Mutating a minibinder against a Methylococcaceae secreted protein

The target is a putative secreted protein from Methylococcaceae, or possibly one domain of it.

Target sequence: MALSRRNFIRMLAALAALVSPPLPAFGAAKSRASKRSDNDFSRLLAETLAGASWTETDRITLEVPYLAENGAIVPLSVESSLPNTSRILIFVEKNPTPLVAQFRFQPGADGFASLRLKMNETSPILIIAESEGRFFGTQKLVKVMIGGCG

Starting binder sequence: EVRLYSKDAEDAKIRVELSEDVLAATVRLPKDEPDAGVAVIRLNDENPPLRVTVENGVVTIADPDFAPAQ

Computed backbone of the complex, before any changes:
Amino acid sequence: MALSRRNFIRMLAALAALVSPPLPAFGAAKSRASKRSDNDFSRLLAETLAGASWTETDRITLEVPYLAENGAIVPLSVESSLPNTSRILIFVEKNPTPLVAQFRFQPGADGFASLRLKMNETSPILIIAESEGRFFGTQKLVKVMIGGCG
Amino acid sequence: EVRLYSKDAEDAKIRVELSEDVLAATVRLPKDEPDAGVAVIRLNDENPPLRVTVENGVVTIADPDFAPAQ
């Protein structure tokens, strides 16, 4: 109980790894886990949603460029018109850590987020929004020019 | 003026959790709660300081090197 309260959220992620190794090395894998991304991504997504399914929707507006000439700074914005949006999750499947951001909204807050993010390679971007206990999603492919990374 | 809350910030209107691949993030506070708090949680142990700015209820959280104030 003498644990720092401010570190508790970060310790919860690490503590989950201590209790049981059901996590596919989420914290440890961020160093070099991106090589086999398709199977790892599906498992990460299912674990993040606690096994819940999600439904495609057009009520999530995802704005990203089709082609990113500079993968180091990719603009993205998302807005949910779903009722009572309580969470927005942003996944970049091919990034070393595919869950790049999570936003949690108390009632009354707008379900909006904008990012500038790094993408190492061409990848689908998946947005999952939680609305009234249900998950909804949309995704777009962002092409990244490889020769630009130096 | 920015209000940042710790992990116990149940009062925070918006909680933001960012990986190291996010250079900047922007969220909007409700107009009727311009002083509502935003809690920011880092996903990694490498914690360079973040710049937080607030303009008209729009909160921007950025790596200091990315978002020059100019």
């Amino acid at each position: 109980m003498a644990l720092s309260r401010r570190n508790f959220i970060r310790m919860l992620a690490a503590l989950a790894a201590l209790v049981s190794p059901p996590l596919p090395a989420f914290g440890a894998a961020k160093s070099r886990a991106s090589k086999r991304s398709d199977n790892d991504f599906s498992r990460l997504l299912a674990e993040t949603l606690a096994g819940a399914s999600w439904t495609e929707t057009d009520r999530i507006t995802l704005e990203v460029p089709y082609l990113a000439e500079n993968g180091a700074i990719v603009p993205l914005s998302v807005e949910s018109s779903l009722p009572n949006t309580s969470r927005i999750l942003i996944f970049v499947e091919k990034n070393p850590t595919p869950l790049v951001a999570q936003f949690r909204f108390q009632p009354g807050a707008d379900g909006f987020a904008s990012l500038r993010l790094k993408m190492n390679e061409t990848s689908p971007i998946l947005i999952i929004a939680e609305s009234e206990g249900r998950f909804f999603g949309t995704q777009k492919l962002v092409k990244v020019m490889i020769g630009g990374c130096g | 003026e920015v209000r940042l809350y710790s992990k116990d910030a149940e009062d925070a209107k918006i909680r933001v959790e960012l990986s190291e691949d996010v250079l900047a993030a922007t969220v909007r506070l409700p107009k009727d709660e311009p002083d509502a708090g935003v809690a920011v949680i880092r996903l990694n142990d490498e914690n360079p300081p973040l710049r937080v700015t607030v303009e008209n209820g729009v909160v921007t959280i950025a790596d200091p090197d990315f978002a020059p104030a100019q």

All structures and effects on binding described here are computed, not measured by experiment.

The first mutant makes V27A and N44L in the starting binder, our initial reference. Val27, in the binder's second strand, rests on target Phe103, while loop residue Asn44 has no lasting contact. Think of the pair as neutral for predicted binding; the reference stands. Ala27 still reaches Phe103 and Leu44 stays off the target, so a methyl group appears sufficient at 27.

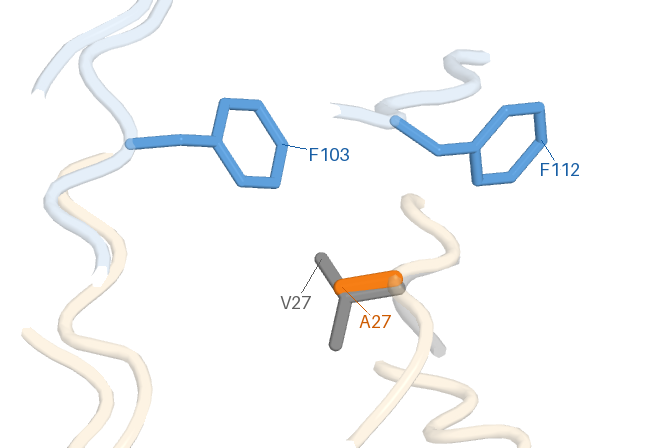
V27A beside target Phe103 and Phe112, with the old side chain in gray, the new one in orange and target residues in blue. Throughout, dashed lines are the polar contacts of just the one model drawn; the discussion ignores those that don't recur across predictions.

Next come R42F, L43K and P49E. Of these binder residues, only Leu43 meets the target, grazing Leu99. The computed verdict is essentially unchanged binding, and none is kept. The binder settles in a different position, with Lys43 brushing target Leu99 and Gln102. Such peripheral sites probably have little to gain or lose.

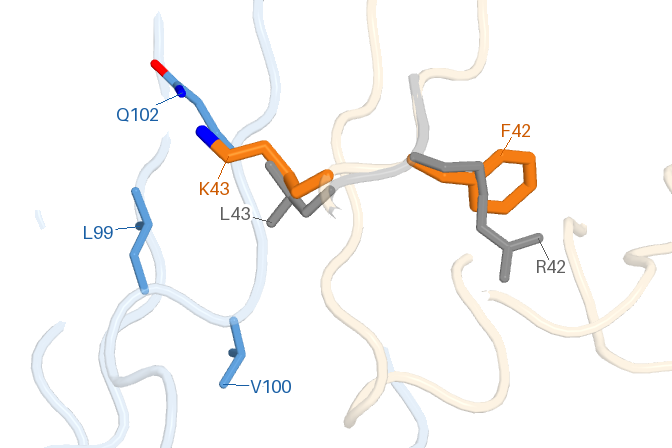
L43K and R42F with target Leu99, Val100 and Gln102.

Another mutant combines R15Y, I41R and L43K. Arg15, in the binder's first strand, lies against target Arg104 and hydrogen-bonds to it backbone to backbone. Ile41 makes no stable contact, and Leu43 skims target Leu99. This variant probably binds better, by the prediction, and becomes the reference. Tyr15 keeps both interactions and adds target Gln106, Lys43 settles against target Thr97 and Leu99, and Arg41 remains outside the interface. Replacing a positive charge beside Arg104 with an aromatic ring plausibly helps, although no mutation is isolated.

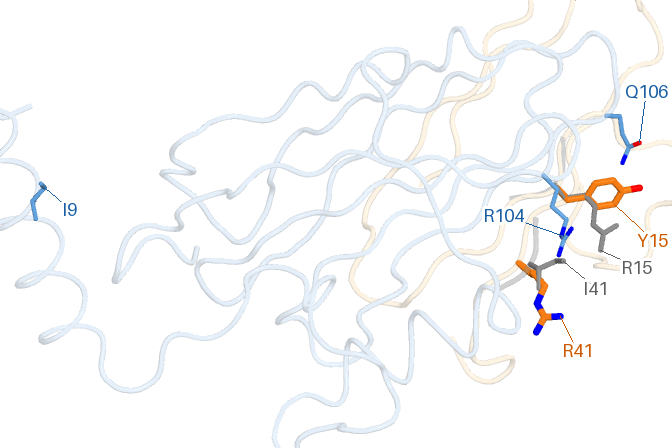
R15Y and I41R with target Arg104 and Gln106.

A24F and V27W enlarge binder Ala24, which touches target Arg116 and pairs with its backbone, and Val27, the neighbor of target Phe103. The resulting binder is predicted to be much looser than the reference and is discarded. Both rings retain the old contacts, but binder Lys13 loses target Pro107 and Gly108, and Tyr15 loses Gln106. The added bulk may pry that end of the interface open.

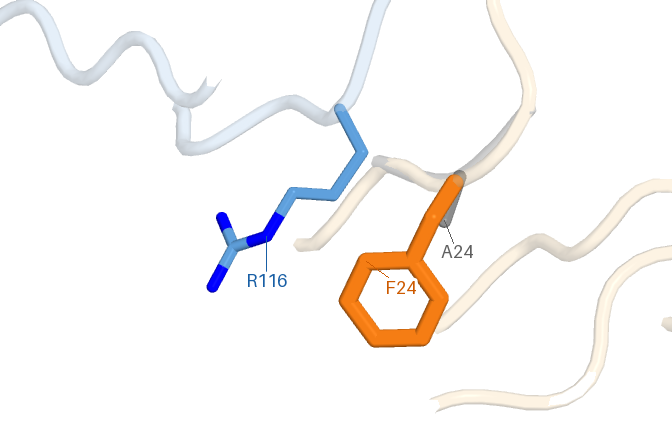
A24F next to target Arg116.

Now consider S19R, V22M and T26L. Binder Ser19 touches target Thr97 and Val100, bonding to the latter's backbone. Val22 sits against target Val100 and Leu115, and Thr26 pairs with the backbone of target Ser114. Our model estimates that these mutations sharply diminish binding, so they are dropped. Arg19 lies along Leu99 and Val100 without the backbone bond, Met22 trades Val100 for Ala101, and Leu26 keeps its pairing. Longer side chains may fit poorly in the loop joining the binder's first and second strands.

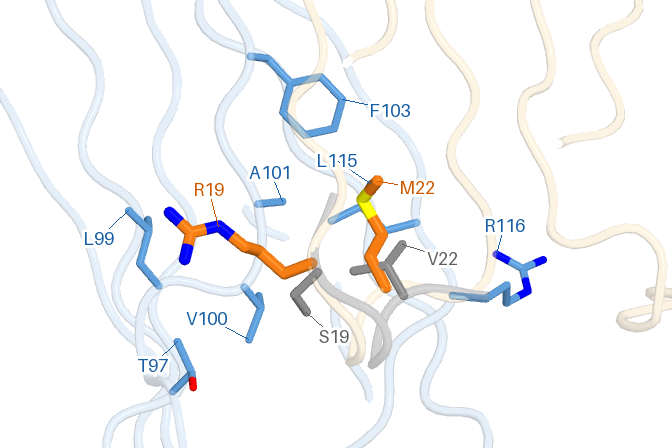
V22M and S19R near target Leu99, Val100, Ala101 and Leu115, with the old binder superimposed on the new pose.

A25L and P30H replace binder Ala25, which faces target Phe103, and Pro30, which rests on target Gly108 and Ala109. With both in place, the binder is predicted to hold the target more loosely, and the reference stays. Leu25 contacts target Leu115 instead of Phe103, while binder Val22 loses Leu115. His30 gains a backbone bond to Gly108 but gives up Ala109. Leucine may be too large here, displacing an existing contact.

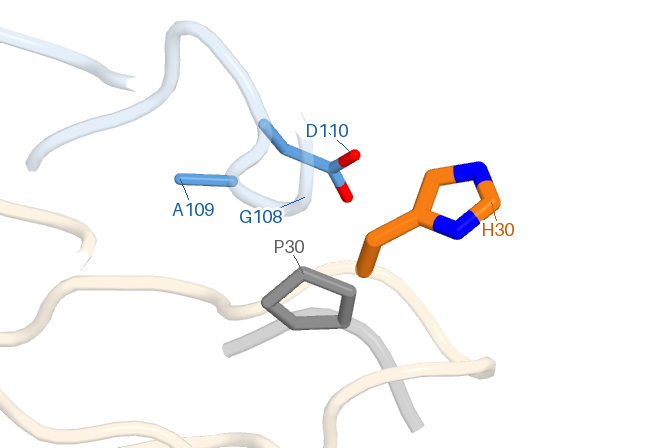
P30H at target Gly108, Ala109 and Asp110.

K13Y and A25Q follow. Binder Lys13 hydrogen-bonds to the backbone at target Gln106 and Pro107 and touches Gly108 and Ala109; Ala25 meets target Phe103. Think of this pair as a severe downgrade to predicted binding, not carried forward. No reliable bound arrangement emerges, so the new contacts are unknown. A polar amide beside Phe103 could be costly, as could disturbing Lys13's hold on the target loop.

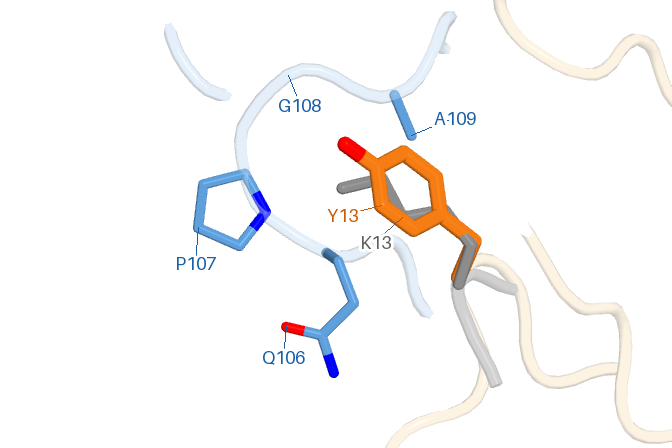
K13Y with target Gln106, Pro107, Gly108 and Ala109.

The next mutant carries Y15R, V27G and D45G. Binder Tyr15 lies against target Arg104 and Gln106, Val27 touches target Phe103, and Asp45 has no regular partner. The computed verdict is greatly reduced binding, and the mutant is set aside. The binder moves, Arg15 retains only its backbone pairing with Arg104, and Gly27 loses Phe103. Besides undoing the tyrosine, this mutant probably suffers because glycine, unlike alanine, offers no side chain and makes a strand more flexible.

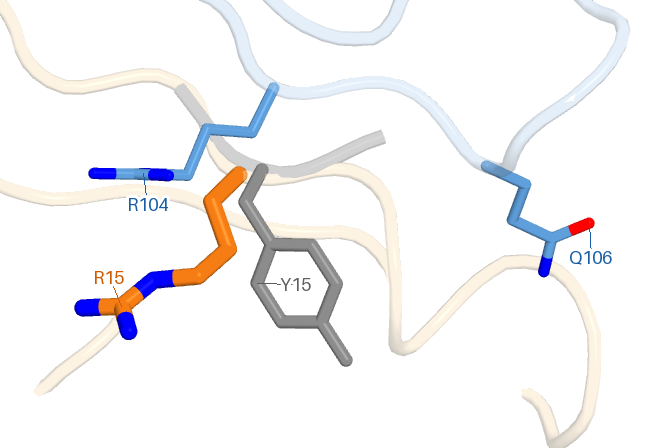
Y15R beside target Arg104 and Gln106.

I14M, R28H and P30I alter one end of the interface. Binder Ile14 contacts target Phe105 and Ala109. Arg28 lies on target Phe112 and forms salt bridges to Glu79 and Asp110, while Pro30 meets target Gly108 and Ala109. This variant is expected to bind worse and is not retained. Met14 loses Ala109, His28 keeps only Phe112, and Ile30 preserves proline's contacts. Poorer fit around the target loop and the missing salt bridges are both possible causes.

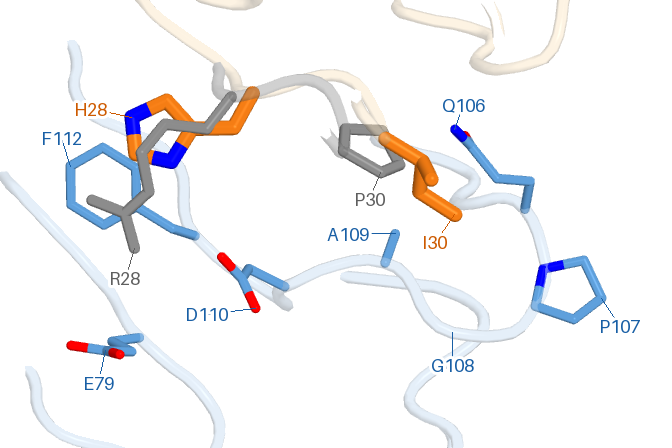
P30I and R28H with target Glu79, Gly108, Ala109, Asp110 and Phe112.

In A12E, V16A and E17Q, the binder residues replaced are Ala12, which grazes target Gln106, Val16, which rests on Phe103, and Glu17, which pairs with the backbone of Gln102. The result is a far looser binder in the prediction, leaving the reference unchanged. These contacts persist, and Gln17 adds a hydrogen bond to Gln102, but binder Lys13 and Tyr15 lose some of their hold on the target loop. Alanine may cover Phe103 less well than valine, though the contacts do not settle the cause.

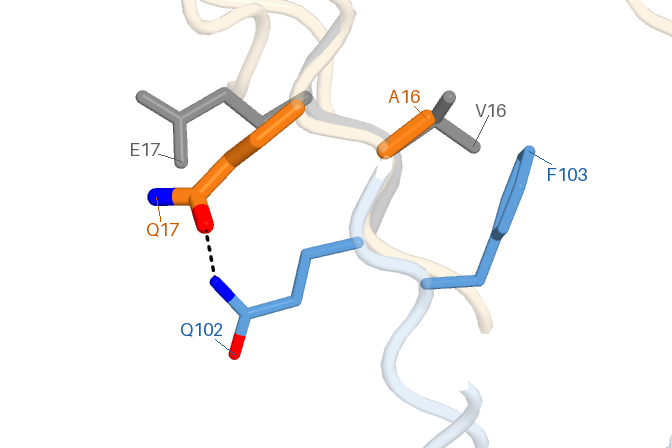
E17Q and V16A with target Gln102 and Phe103.

L18Q and V27L change binder Leu18, against target Ala101, and Val27, against target Phe103. Our model estimates diminished binding, and neither is kept. Gln18 only skims target Val100 and Ala101, while Leu27 touches Phe103 and also Ala113. Binder Tyr15 loses its side-chain contact with target Arg104. Either lost hydrophobic contact at 18 or crowding at 27 could be responsible.

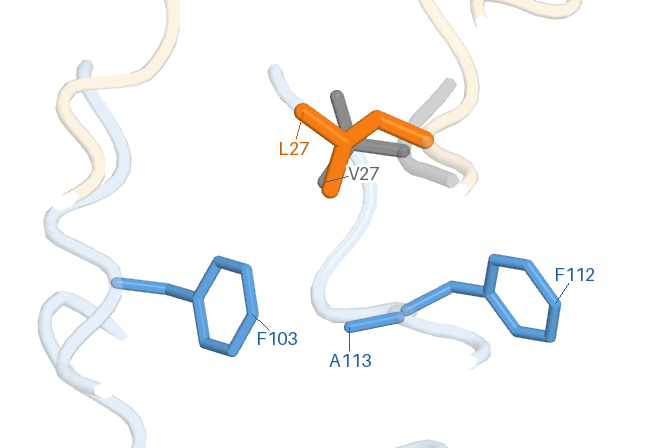
V27L among target Phe103, Phe112 and Ala113.

E17D shortens the binder residue paired with target Gln102, and P68A replaces a helix proline with no persistent target contact. Once these are introduced, the binder is predicted to bind more tightly, and it becomes the reference. Asp17 keeps the pairing and adds a hydrogen bond to Gln102. Binder Ser19 gains one to the backbone of target Val100, although it and Lys43 leave Thr97. Both bonds also appeared in the mutant containing E17Q, so they cannot be the whole explanation. Ala68, still off the target, may favor the helix.

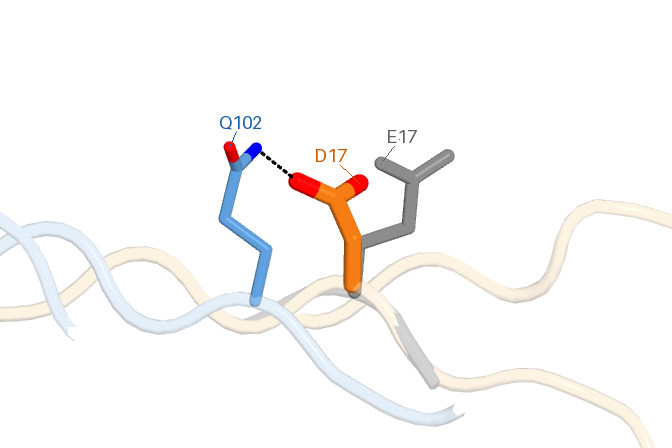
E17D beside target Gln102.

L18W, A24Q and V27D come next. Binder Leu18 now lightly touches target Val100 and Ala101, Ala24 pairs with Arg116, and Val27 meets Phe103. Think of the combination as a large downgrade to predicted binding; it is abandoned. The binder cannot be placed on the target with any certainty. Burying a negative charge against Phe103 is a plausible cause, though the larger residues at 18 and 24 may contribute.

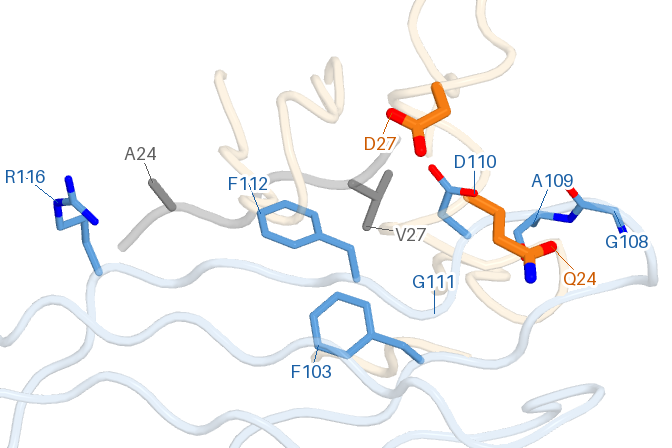
A24Q and V27D with target Phe103, Phe112 and Arg116, the mutant being superimposed on the earlier design's pose.

L23Y, A25Y and T26H all fall in the binder's second strand. Leu23 contacts target Ile73 and Arg116, Ala25 faces Phe103, and Thr26 pairs with Ser114. The computed verdict is much weaker binding, so the reference holds. Backbone pairing survives and Tyr25 still meets Phe103, but Tyr23 exchanges leucine's side-chain contacts for target Lys118. Losing hydrophobic Ile73 and crowding the strand with rings could both be costly.

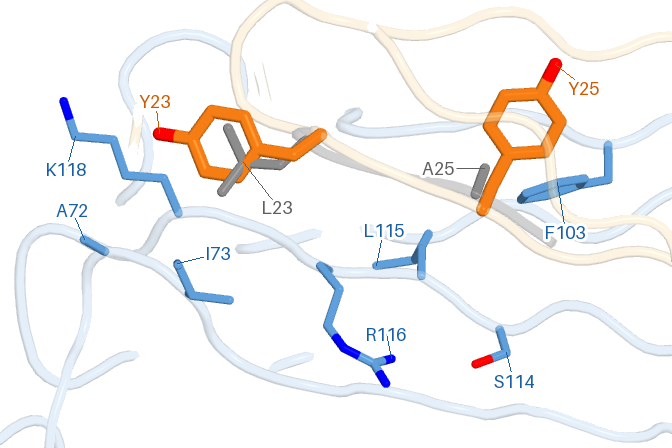
L23Y and A25Y with target Ile73, Phe103, Arg116 and Lys118.

Y15Q, D17Q and R28Y replace binder Tyr15, against target Arg104 and Gln106, Asp17, bonded to Gln102, and Arg28, which lies on Phe112 and bridges to Glu79 and Asp110. This variant is expected to bind about equally well and does not replace the reference. Gln15 loses Gln106, Gln17 keeps only its backbone pairing, and Tyr28 retains Phe112 without the salt bridges. New contacts, including binder Leu18 with target Ala101 and Val27 with Ala113, may compensate. None of the replaced side chains seems indispensable.

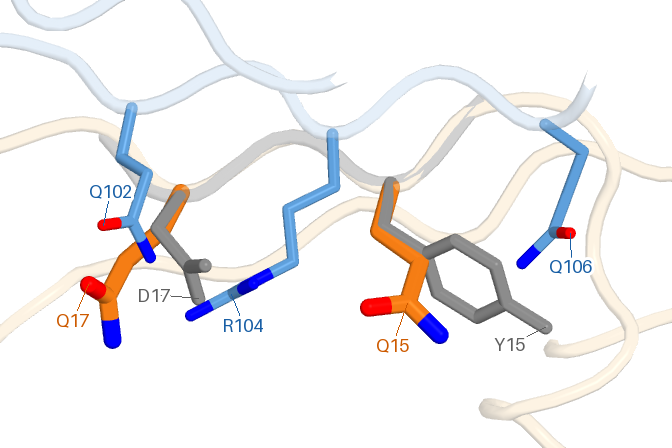
Y15Q and D17Q with target Gln102, Arg104 and Gln106.

D17P and R28F revisit binder Asp17, paired with target Gln102, and Arg28, the partner of Glu79, Asp110 and Phe112. The resulting binder is predicted to be far looser than the reference and is rejected. It sits differently on the target, with Pro17 touching Gln102 but forming no hydrogen bond, and Phe28 keeping only Phe112. Since the similar Tyr28 was tolerated, proline is the likelier cause: it lacks the amide hydrogen used in strand pairing.

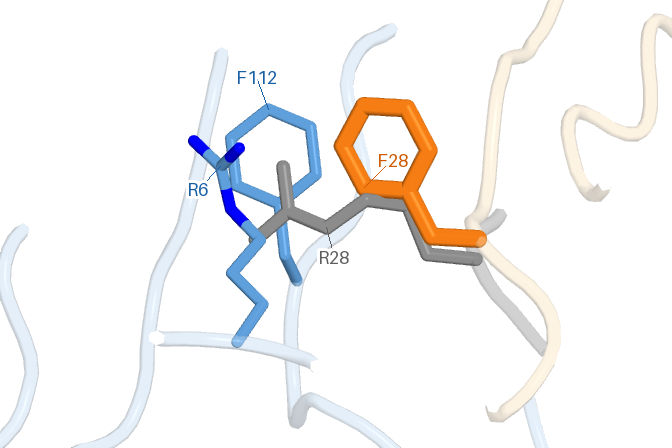
R28F with target Phe112 and Arg6, the old binder being overlaid on the new pose.

I14D and R28K change binder Ile14, against target Phe105 and Ala109, and again Arg28, with its salt bridges and Phe112 contact. Our model estimates a steep fall in binding, and the pair is dropped. Asp14 leaves both hydrophobic partners and bonds to the backbone of target Gln106, while binder Lys13 loses its bonds to that loop. Lys28 touches Asp110 and Phe112 without a salt bridge. Given the tolerance seen at 28, the charge at 14 probably matters more.

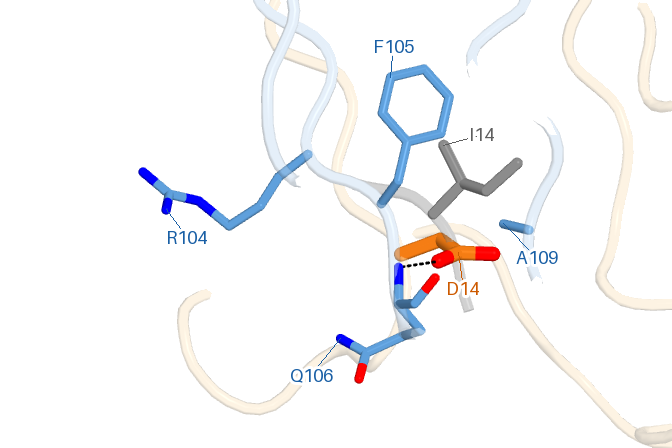
I14D near target Phe105, Gln106 and Ala109.

A12M and V16D replace binder Ala12, in slight contact with target Gln106, and Val16, against Phe103. With these in place, the binder is predicted to bind much more loosely, and the reference remains. Neither new residue holds a target contact, and the binder is displaced. A carboxylate probably cannot substitute for valine on this nonpolar surface, although Met12 is not tested alone.

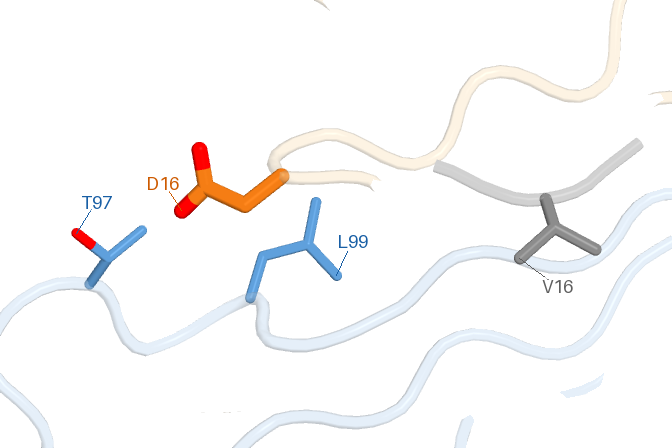
V16D with target Thr97 and Leu99, the old binder being overlaid on the new pose.

The best design carries R15Y, E17D, I41R, L43K and P68A. It is predicted to bind far better than the starting binder, and its interface is modelled with confidence.

Final binder sequence: EVRLYSKDAEDAKIYVDLSEDVLAATVRLPKDEPDAGVAVRRKNDENPPLRVTVENGVVTIADPDFAAAQ

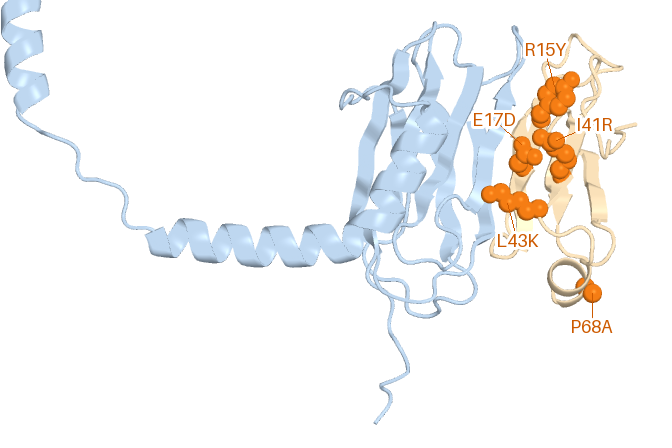
The final complex, with the target in pale blue, the binder in pale orange and side chains that differ from the start as orange spheres.

For this target, the predictions favor a binder that pairs backbones along both Val100 to Gln106 and Ser114 to Lys118. Between these stretches, they favor compact nonpolar side chains: binder Val16, Ala25 and valine or alanine at 27 on target Phe103, Ile14 on Phe105 and Ala109, and Val22 on Val100 and Leu115. Binder Leu23 and Phe66 cover target Ile73 and Arg116, Lys13 and Pro30 hold the loop around Ala109, and Ser19 and Asp21 bond to Val100 and Lys118.

Binder positions 15, 17 and 28 allow more variety. Tyrosine, aspartate and arginine serve in the best design, but glutamines at 15 and 17 with tyrosine at 28 do about as well. The changes to avoid, inferred from mutants that combine several, are charges facing target Phe103 or Phe105, proline or glycine in the paired strands, and added bulk at binder positions 19 and 22 to 27.